Scientist: The target is a RelE/ParE family toxin from a type II toxin-antitoxin system in Shewanella, possibly just one domain of it. The binder is a nanobody, and numbering runs sequentially along each chain.

Target: MIDLNTVISDVAIWTLEDIESFYTPYIGADRAADLTESLLRDTVSAIEEDPERYRFSARLADKGVRLRERITPDGQFTAIYDFDGETIEVLLFMSTKQDIESLLHRYMIVK

Starting nanobody: DVQLQASGGGSVQAGGSLRLSCVASQNISDFFMIGWYRQVPGSQRERVALIVKKQIKYAGSVEGRFTISRDNAKNSIYLQMNNLKPEDSAVYYCRATRRRAYWGQGTQVTVSS

The predicted pose of the binder on its target:
Amino acid sequence: MIDLNTVISDVAIWTLEDIESFYTPYIGADRAADLTESLLRDTVSAIEEDPERYRFSARLADKGVRLRERITPDGQFTAIYDFDGETIEVLLFMSTKQDIESLLHRYMIVK
Amino acid sequence: DVQLQASGGGSVQAGGSLRLSCVASQNISDFFMIGWYRQVPGSQRERVALIVKKQIKYAGSVEGRFTISRDNAKNSIYLQMNNLKPEDSAVYYCRATRRRAYWGQGTQVTVSS
């Protein structure tokens, strides 16, 4: 069994906080916090189970970026991550309806 | 259900130090995330410090001045705040997660010029 190292980037934390802030006025702070905590925990668990299960993002591939994406089972959120064979790096979270290219440029992940 | 009790706030002059404590009603060794957040009136809570996957994340405004720690034997989470500035004045909340997020009641920190 390969020992995996999972790194959660600062940007991933920032994007989770953005999601939580967006939902807080609608569902309350407690439920918004539950949402983002579950999103992070479930994402890390799923990726650690099989880091190569999820495909590279086609939209990012069109821009010359090879990053993997995991869409939540309910289709509401996407996690972007990289895996180099040893280390998983969780890079950001977004609502599935958000413009992924704009988020990556905003947080300086791509140019 | 997990209850979190925050304490250690108070008034201090700029440059001073405070240590915040948060005691959990249950064992915290298996919590996925633990952290400290702060809120000023009219704003949402913002992250100050976080422990997740053995990583520690600080807000840029406090890095180098604040230290988060935990003592699993005492079911406690701490925030050591050094070189305090007036902009650090806020209500500070501890937050911990297992299957859901739990929040403490908050403790007021007031830093005067």

What is the site like?

Colleague: It is mostly helical and rich in acids, including D10, E17, D30, D34, E37 and E48. Among them lie R41 and the hydrophobic I13, L40 and V44, with a short strand from T6 to I8 alongside. All structures and effects here come from comparing computer predictions, not from measurement.

Scientist: Each mutant is compared with the parent sequence, meaning the best nanobody so far. What does Q55->V/R100->H do?

Colleague: It is expected to hurt badly. Q55, in CDR2, hydrogen-bonds to the backbone of the target's T6 and I8, while R100, in CDR3, only grazes its D34. The mutant has no reliable pose. Valine lacks glutamine's amide, a plausible cause, but the swaps can't be separated here.

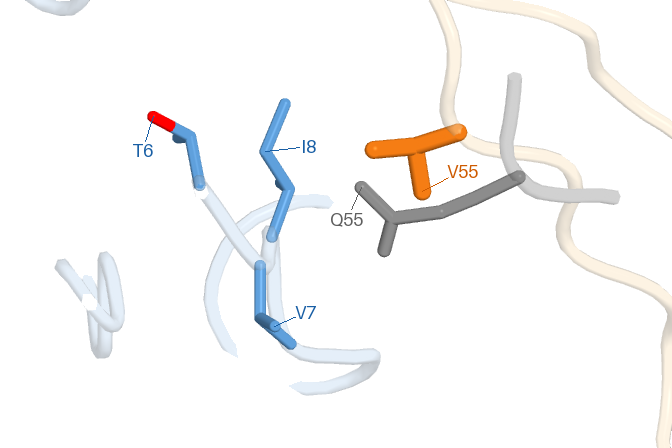
Q55->V beside target T6, V7 and I8, with the old side chain gray, the new one orange and target residues blue. Here and below, any dashes link polar atoms that lie close in one sampled model; the description keeps to bonds found in a majority of the models.

Scientist: And M33->H/A101->K?

Colleague: Predicted affinity falls sharply. M33, in CDR1, rests on the target's E37, and A101, in CDR3, lies against its A33 and makes a backbone hydrogen bond to D34. Lysine might seem suited to these acids, but the mutant can't be placed with confidence, so the cause is unclear.

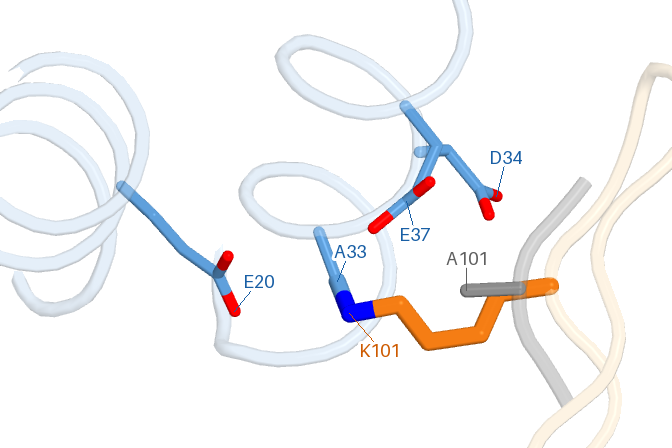
A101->K near target A33, D34 and E37.

Scientist: What about K53->L in CDR2 with R99->K in CDR3?

Colleague: K53->L/R99->K is predicted to diminish binding. Leucine keeps lysine's contact with the target's I8 and V44 but cannot form its salt bridge to E48, which may explain the loss. Position 99 touches only lightly with either residue, and the nanobody's M33 and V52 lose their packing.

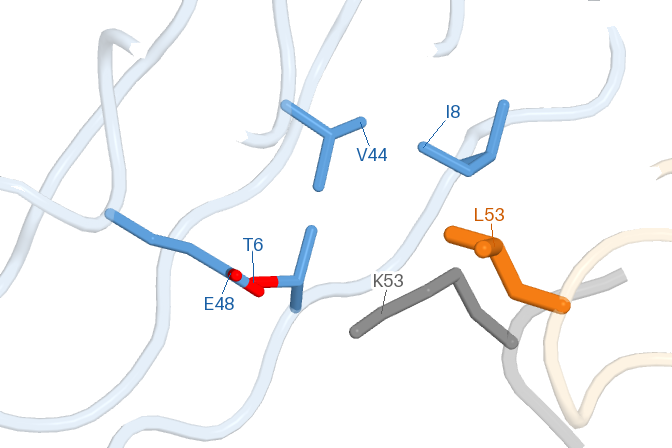
K53->L with target I8, V44 and E48.

Scientist: How does K54->G/T97->S fare?

Colleague: It is expected to help, and it becomes the parent sequence. Position 54, in CDR2, makes no lasting contact either way. In CDR3, serine stays against the target's E37, though without threonine's hydrogen bond in this model. The nanobody's framework R45 gains a salt bridge to D30, but neither swap clearly accounts for that.

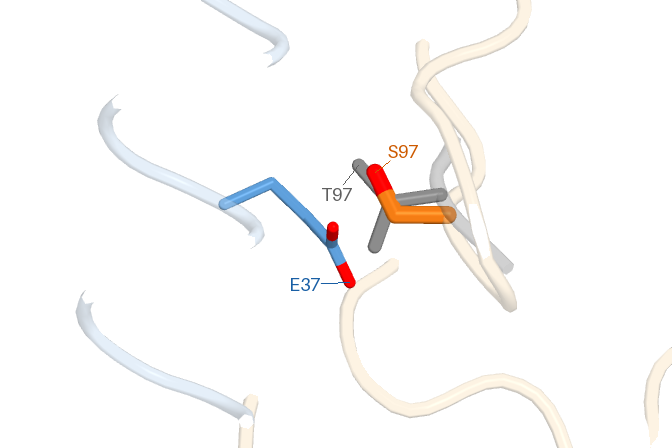
T97->S beside target E37.

Scientist: What happens with Q55->F alone?

Colleague: It is expected to reduce affinity greatly. Phenylalanine cannot replace the amide's hydrogen bonds to the target's strand, and no dependable pose emerges. With the swap isolated, this suggests that the exposed backbone at T6 and I8 needs a polar partner.

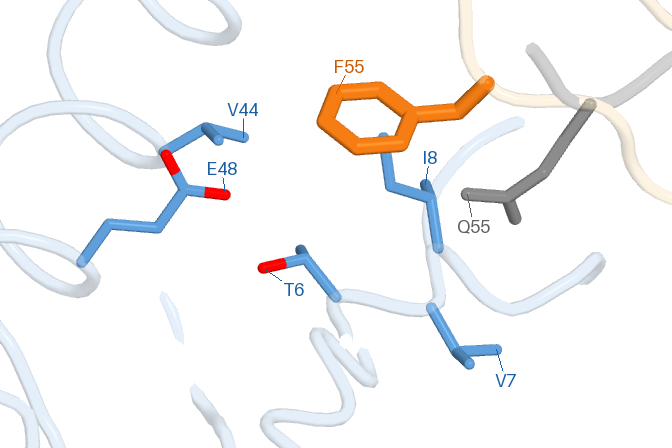
Q55->F with target T6, V7 and I8.

Scientist: And K57->R, also in CDR2?

Colleague: Predicted affinity falls. Arginine keeps lysine's hydrogen bond to the target's I8 backbone and its salt bridge to D10, but loses contact with I13. The link from the nanobody's R45 to D30 goes too. The charge is unchanged, so shape probably matters here.

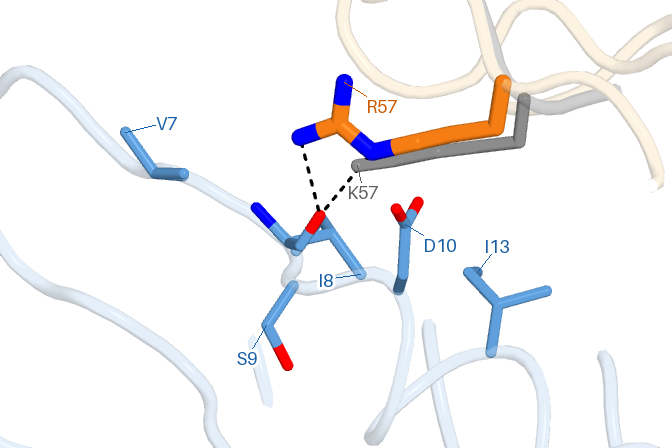
K57->R near target I8, D10 and I13.

Scientist: What of F32->V in CDR1, together with R99->T?

Colleague: F32->V/R99->T is expected to hurt. F32 covers the target's L40, R41 and V44, and the smaller valine no longer reaches V44. Threonine removes a positive charge close to R41, but hardly touches the target. Any relief from repulsion seems outweighed, though either swap could be responsible.

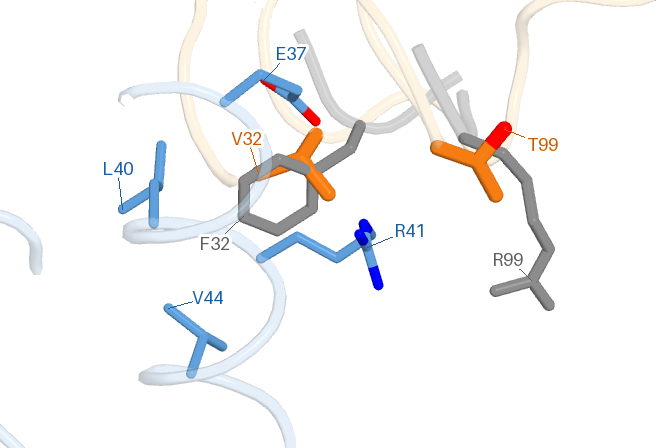
F32->V/R99->T with target E37, L40, R41 and V44.

Scientist: And a larger ring, F32->W?

Colleague: Predicted affinity is about unchanged, so the parent sequence stays. Tryptophan still lies on the target's L40 and R41, though not V44. The patch appears to accept a bigger aromatic without rewarding it.

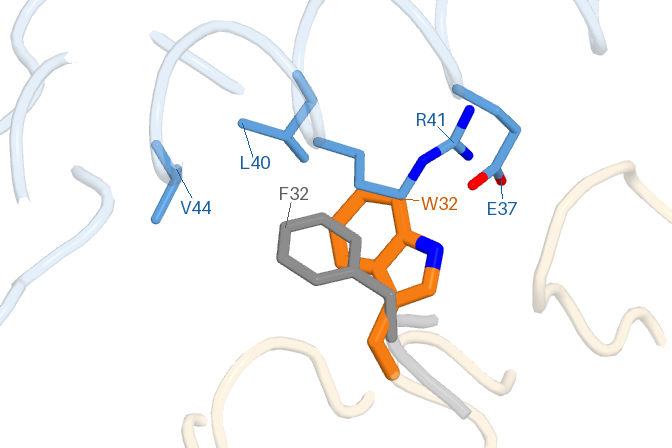
F32->W beside target L40, R41 and V44.

Scientist: What does K57->H do?

Colleague: It is predicted to boost binding, and it joins the parent sequence. Histidine trades the salt bridge with the target's D10 for a hydrogen bond, while keeping the I8 backbone bond and the I13 contact that arginine loses. A compact polar ring may fit this spot better than a long, flexible cation.

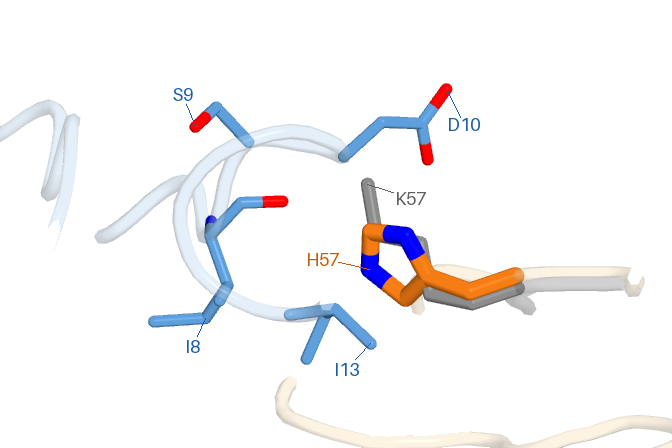
K57->H with target I8, D10 and I13.

Scientist: How about histidine in CDR3, S97->H?

Colleague: That is expected to reduce affinity. In the current parent sequence, S97 does hydrogen-bond to the target's E37, whereas histidine merely presses against it. The nanobody's R99 also loses a backbone bond to R41. The ring may be too bulky to take over the hydroxyl's role.

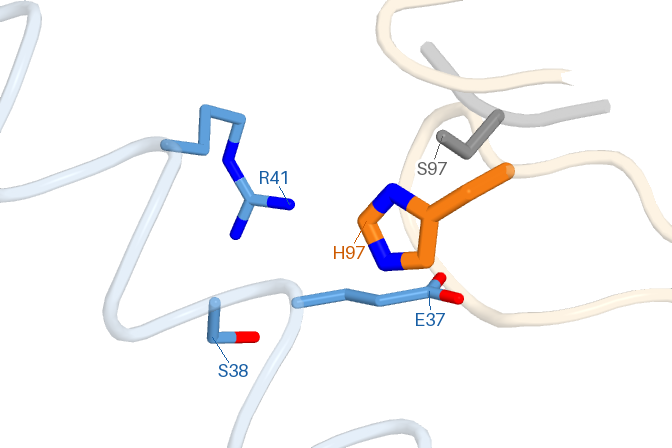
S97->H near target E37, S38 and R41.

Scientist: And F32->H/K53->A?

Colleague: Predicted affinity falls steeply, and the pose becomes uncertain. Histidine puts a more polar ring where F32 meets the target's L40 and R41. Alanine removes the chain that runs along its T6, I8 and V44 to pair with E48. Either change could be costly.

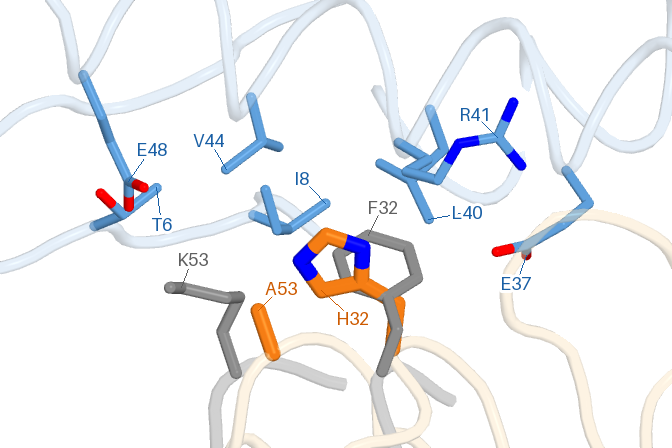
F32->H/K53->A with target I8, L40, R41, V44 and E48.

Scientist: What about K53->H/A101->H?

Colleague: It is predicted to diminish binding substantially. H53 keeps lysine's packing but exchanges the salt bridge to the target's E48 for a hydrogen bond. H101 touches far more than alanine does, spreading over D30, A33, D34 and E37 and bonding to D34. Yet the nanobody's R45 loses its salt bridge to D30. Lost charge pairs may outweigh the added contact, though the size of the drop is hard to explain.

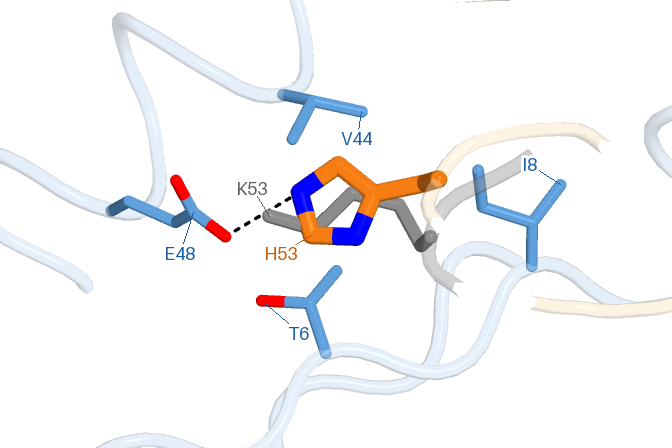
K53->H with target T6, I8, V44 and E48.

Scientist: And R100->P/A101->S, both in CDR3?

Colleague: This pair is expected to enhance affinity and is carried into the parent sequence. Where alanine only brushes the target's D34 and E37, serine hydrogen-bonds to both. Position 100 remains peripheral, although proline may stiffen the loop. The new bonds are an appealing explanation, but neither swap is tested alone.

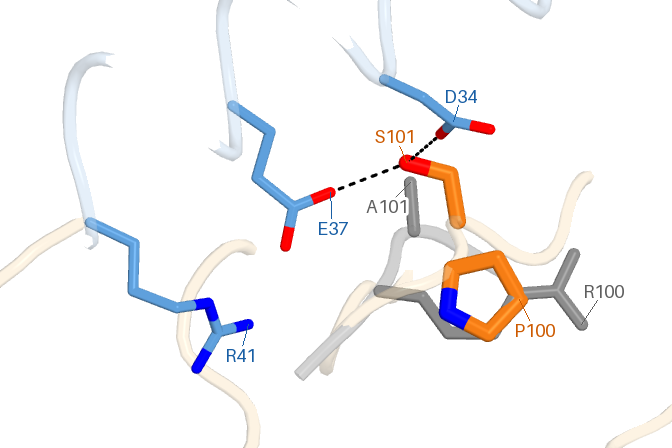
R100->P/A101->S with target D34, E37 and R41.

Scientist: What does S97->L do?

Colleague: It is expected to hurt severely. Leucine replaces the hydrogen bond to the target's E37 with nonpolar contact, and the nanobody's F32 loses touch with that glutamate too. Covering a carboxylate without offering it a donor is probably expensive.

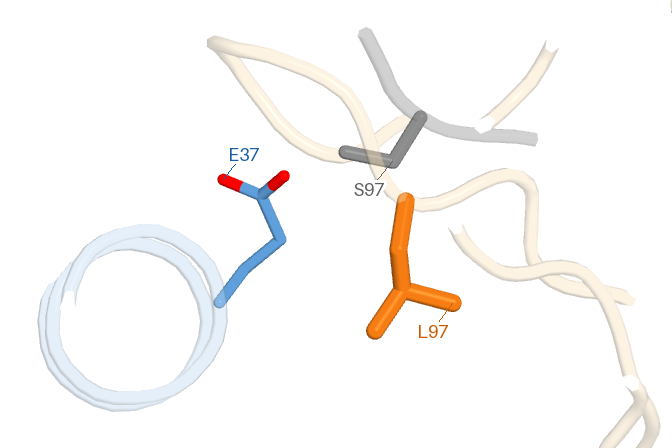
S97->L beside target E37.

Scientist: And K53->W by itself?

Colleague: Predicted affinity falls. Tryptophan keeps the target's I8 and V44 and reaches L40 as well, but the E48 salt bridge disappears, as does the one from the nanobody's R99 to D42. Extra hydrophobic surface apparently cannot stand in for lysine's charge.

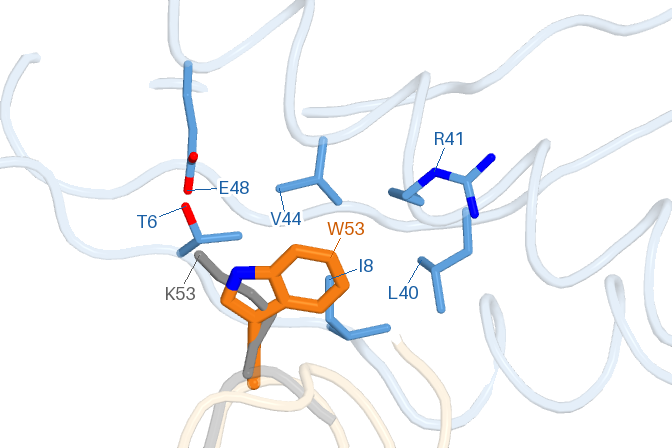
K53->W with target I8, L40, V44 and E48.

Scientist: How does F32->Y compare?

Colleague: It is expected to make little difference, and phenylalanine stays. Tyrosine holds on to the target's L40 and R41, loses contact with E37 and gains no hydrogen bond from its hydroxyl. As with tryptophan, the aromatic face seems to be what counts.

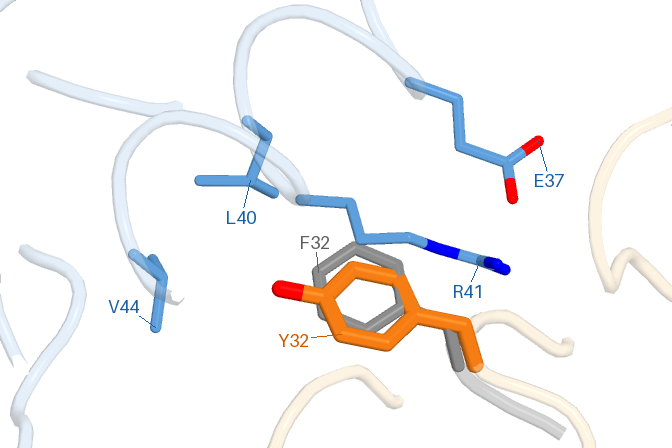
F32->Y near target E37, L40 and R41.

Scientist: What about an acid, S97->D?

Colleague: It is predicted to diminish binding. Aspartate gains a salt bridge to the target's R41, but gives up serine's hydrogen bond to E37 and sits against that like charge. As with histidine and leucine, losing the hydroxyl seems to cost more than the replacement offers.

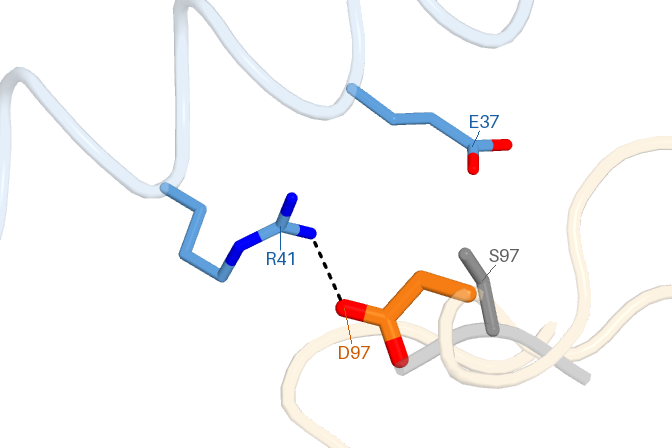
S97->D with target E37 and R41.

Scientist: And L50->F in CDR2 with R99->Q?

Colleague: L50->F/R99->Q is expected to reduce affinity. Phenylalanine meets the target's I13 more fully than leucine does. Glutamine stays against R41 without arginine's repulsion, but loses the D42 salt bridge and the backbone bond to E37. The framework contacts also shift, gaining bonds to the target's E20 and losing those to S21, so the cause can't be assigned to one swap.

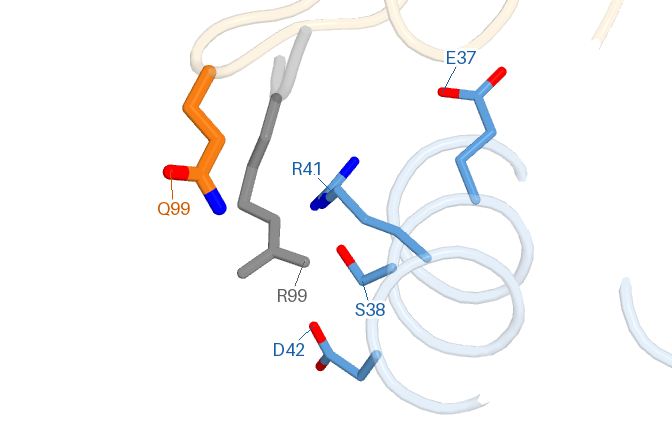
R99->Q with target E37, R41 and D42.

Scientist: Which design comes out best overall?

Colleague: The one carrying K54->G/K57->H/T97->S/R100->P/A101->S. Its predicted affinity is far above that of the starting nanobody, and its interface is modelled with confidence.

Final nanobody: DVQLQASGGGSVQAGGSLRLSCVASQNISDFFMIGWYRQVPGSQRERVALIVKGQIHYAGSVEGRFTISRDNAKNSIYLQMNNLKPEDSAVYYCRASRRPSYWGQGTQVTVSS

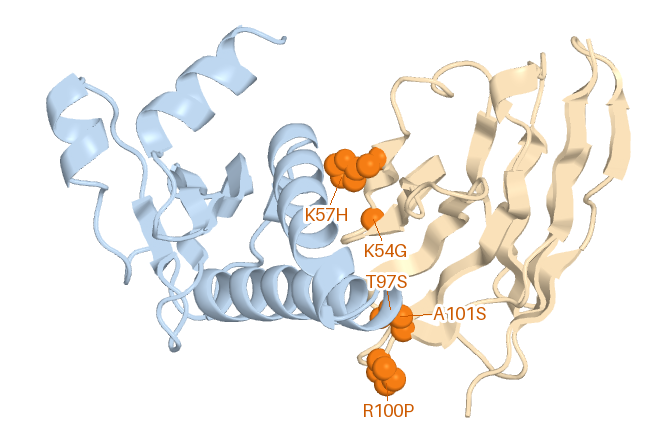
The final complex, with the target pale blue, the nanobody pale orange and side chains that differ from the start as orange spheres.

Scientist: So what does this target want from a binder?

Colleague: In CDR2, the predictions favor glutamine at 55 to bond with the target's strand backbone, histidine at 57 to engage I8, D10 and I13, and lysine at 53 to lie across I8 and V44 and pair with E48. In CDR1, they favor phenylalanine, tyrosine or tryptophan at 32, over the target's L40 and R41.

In CDR3, they favor small hydroxyl side chains facing the target's D34 and E37: serine at 97 and, alongside proline at 100, serine at 101. The best design also keeps R99 paired with the target's D42, and its framework Q44, R45 and R47 meet the target's S21, D30 and E17, though those framework positions are never varied.

The predictions argue against hydrophobic residues at 55, bulky or acidic ones at 97, arginine at 57 and removing the charge at 53. On this acidic surface, they favor well-placed hydrogen bonds and salt bridges over simply adding contact.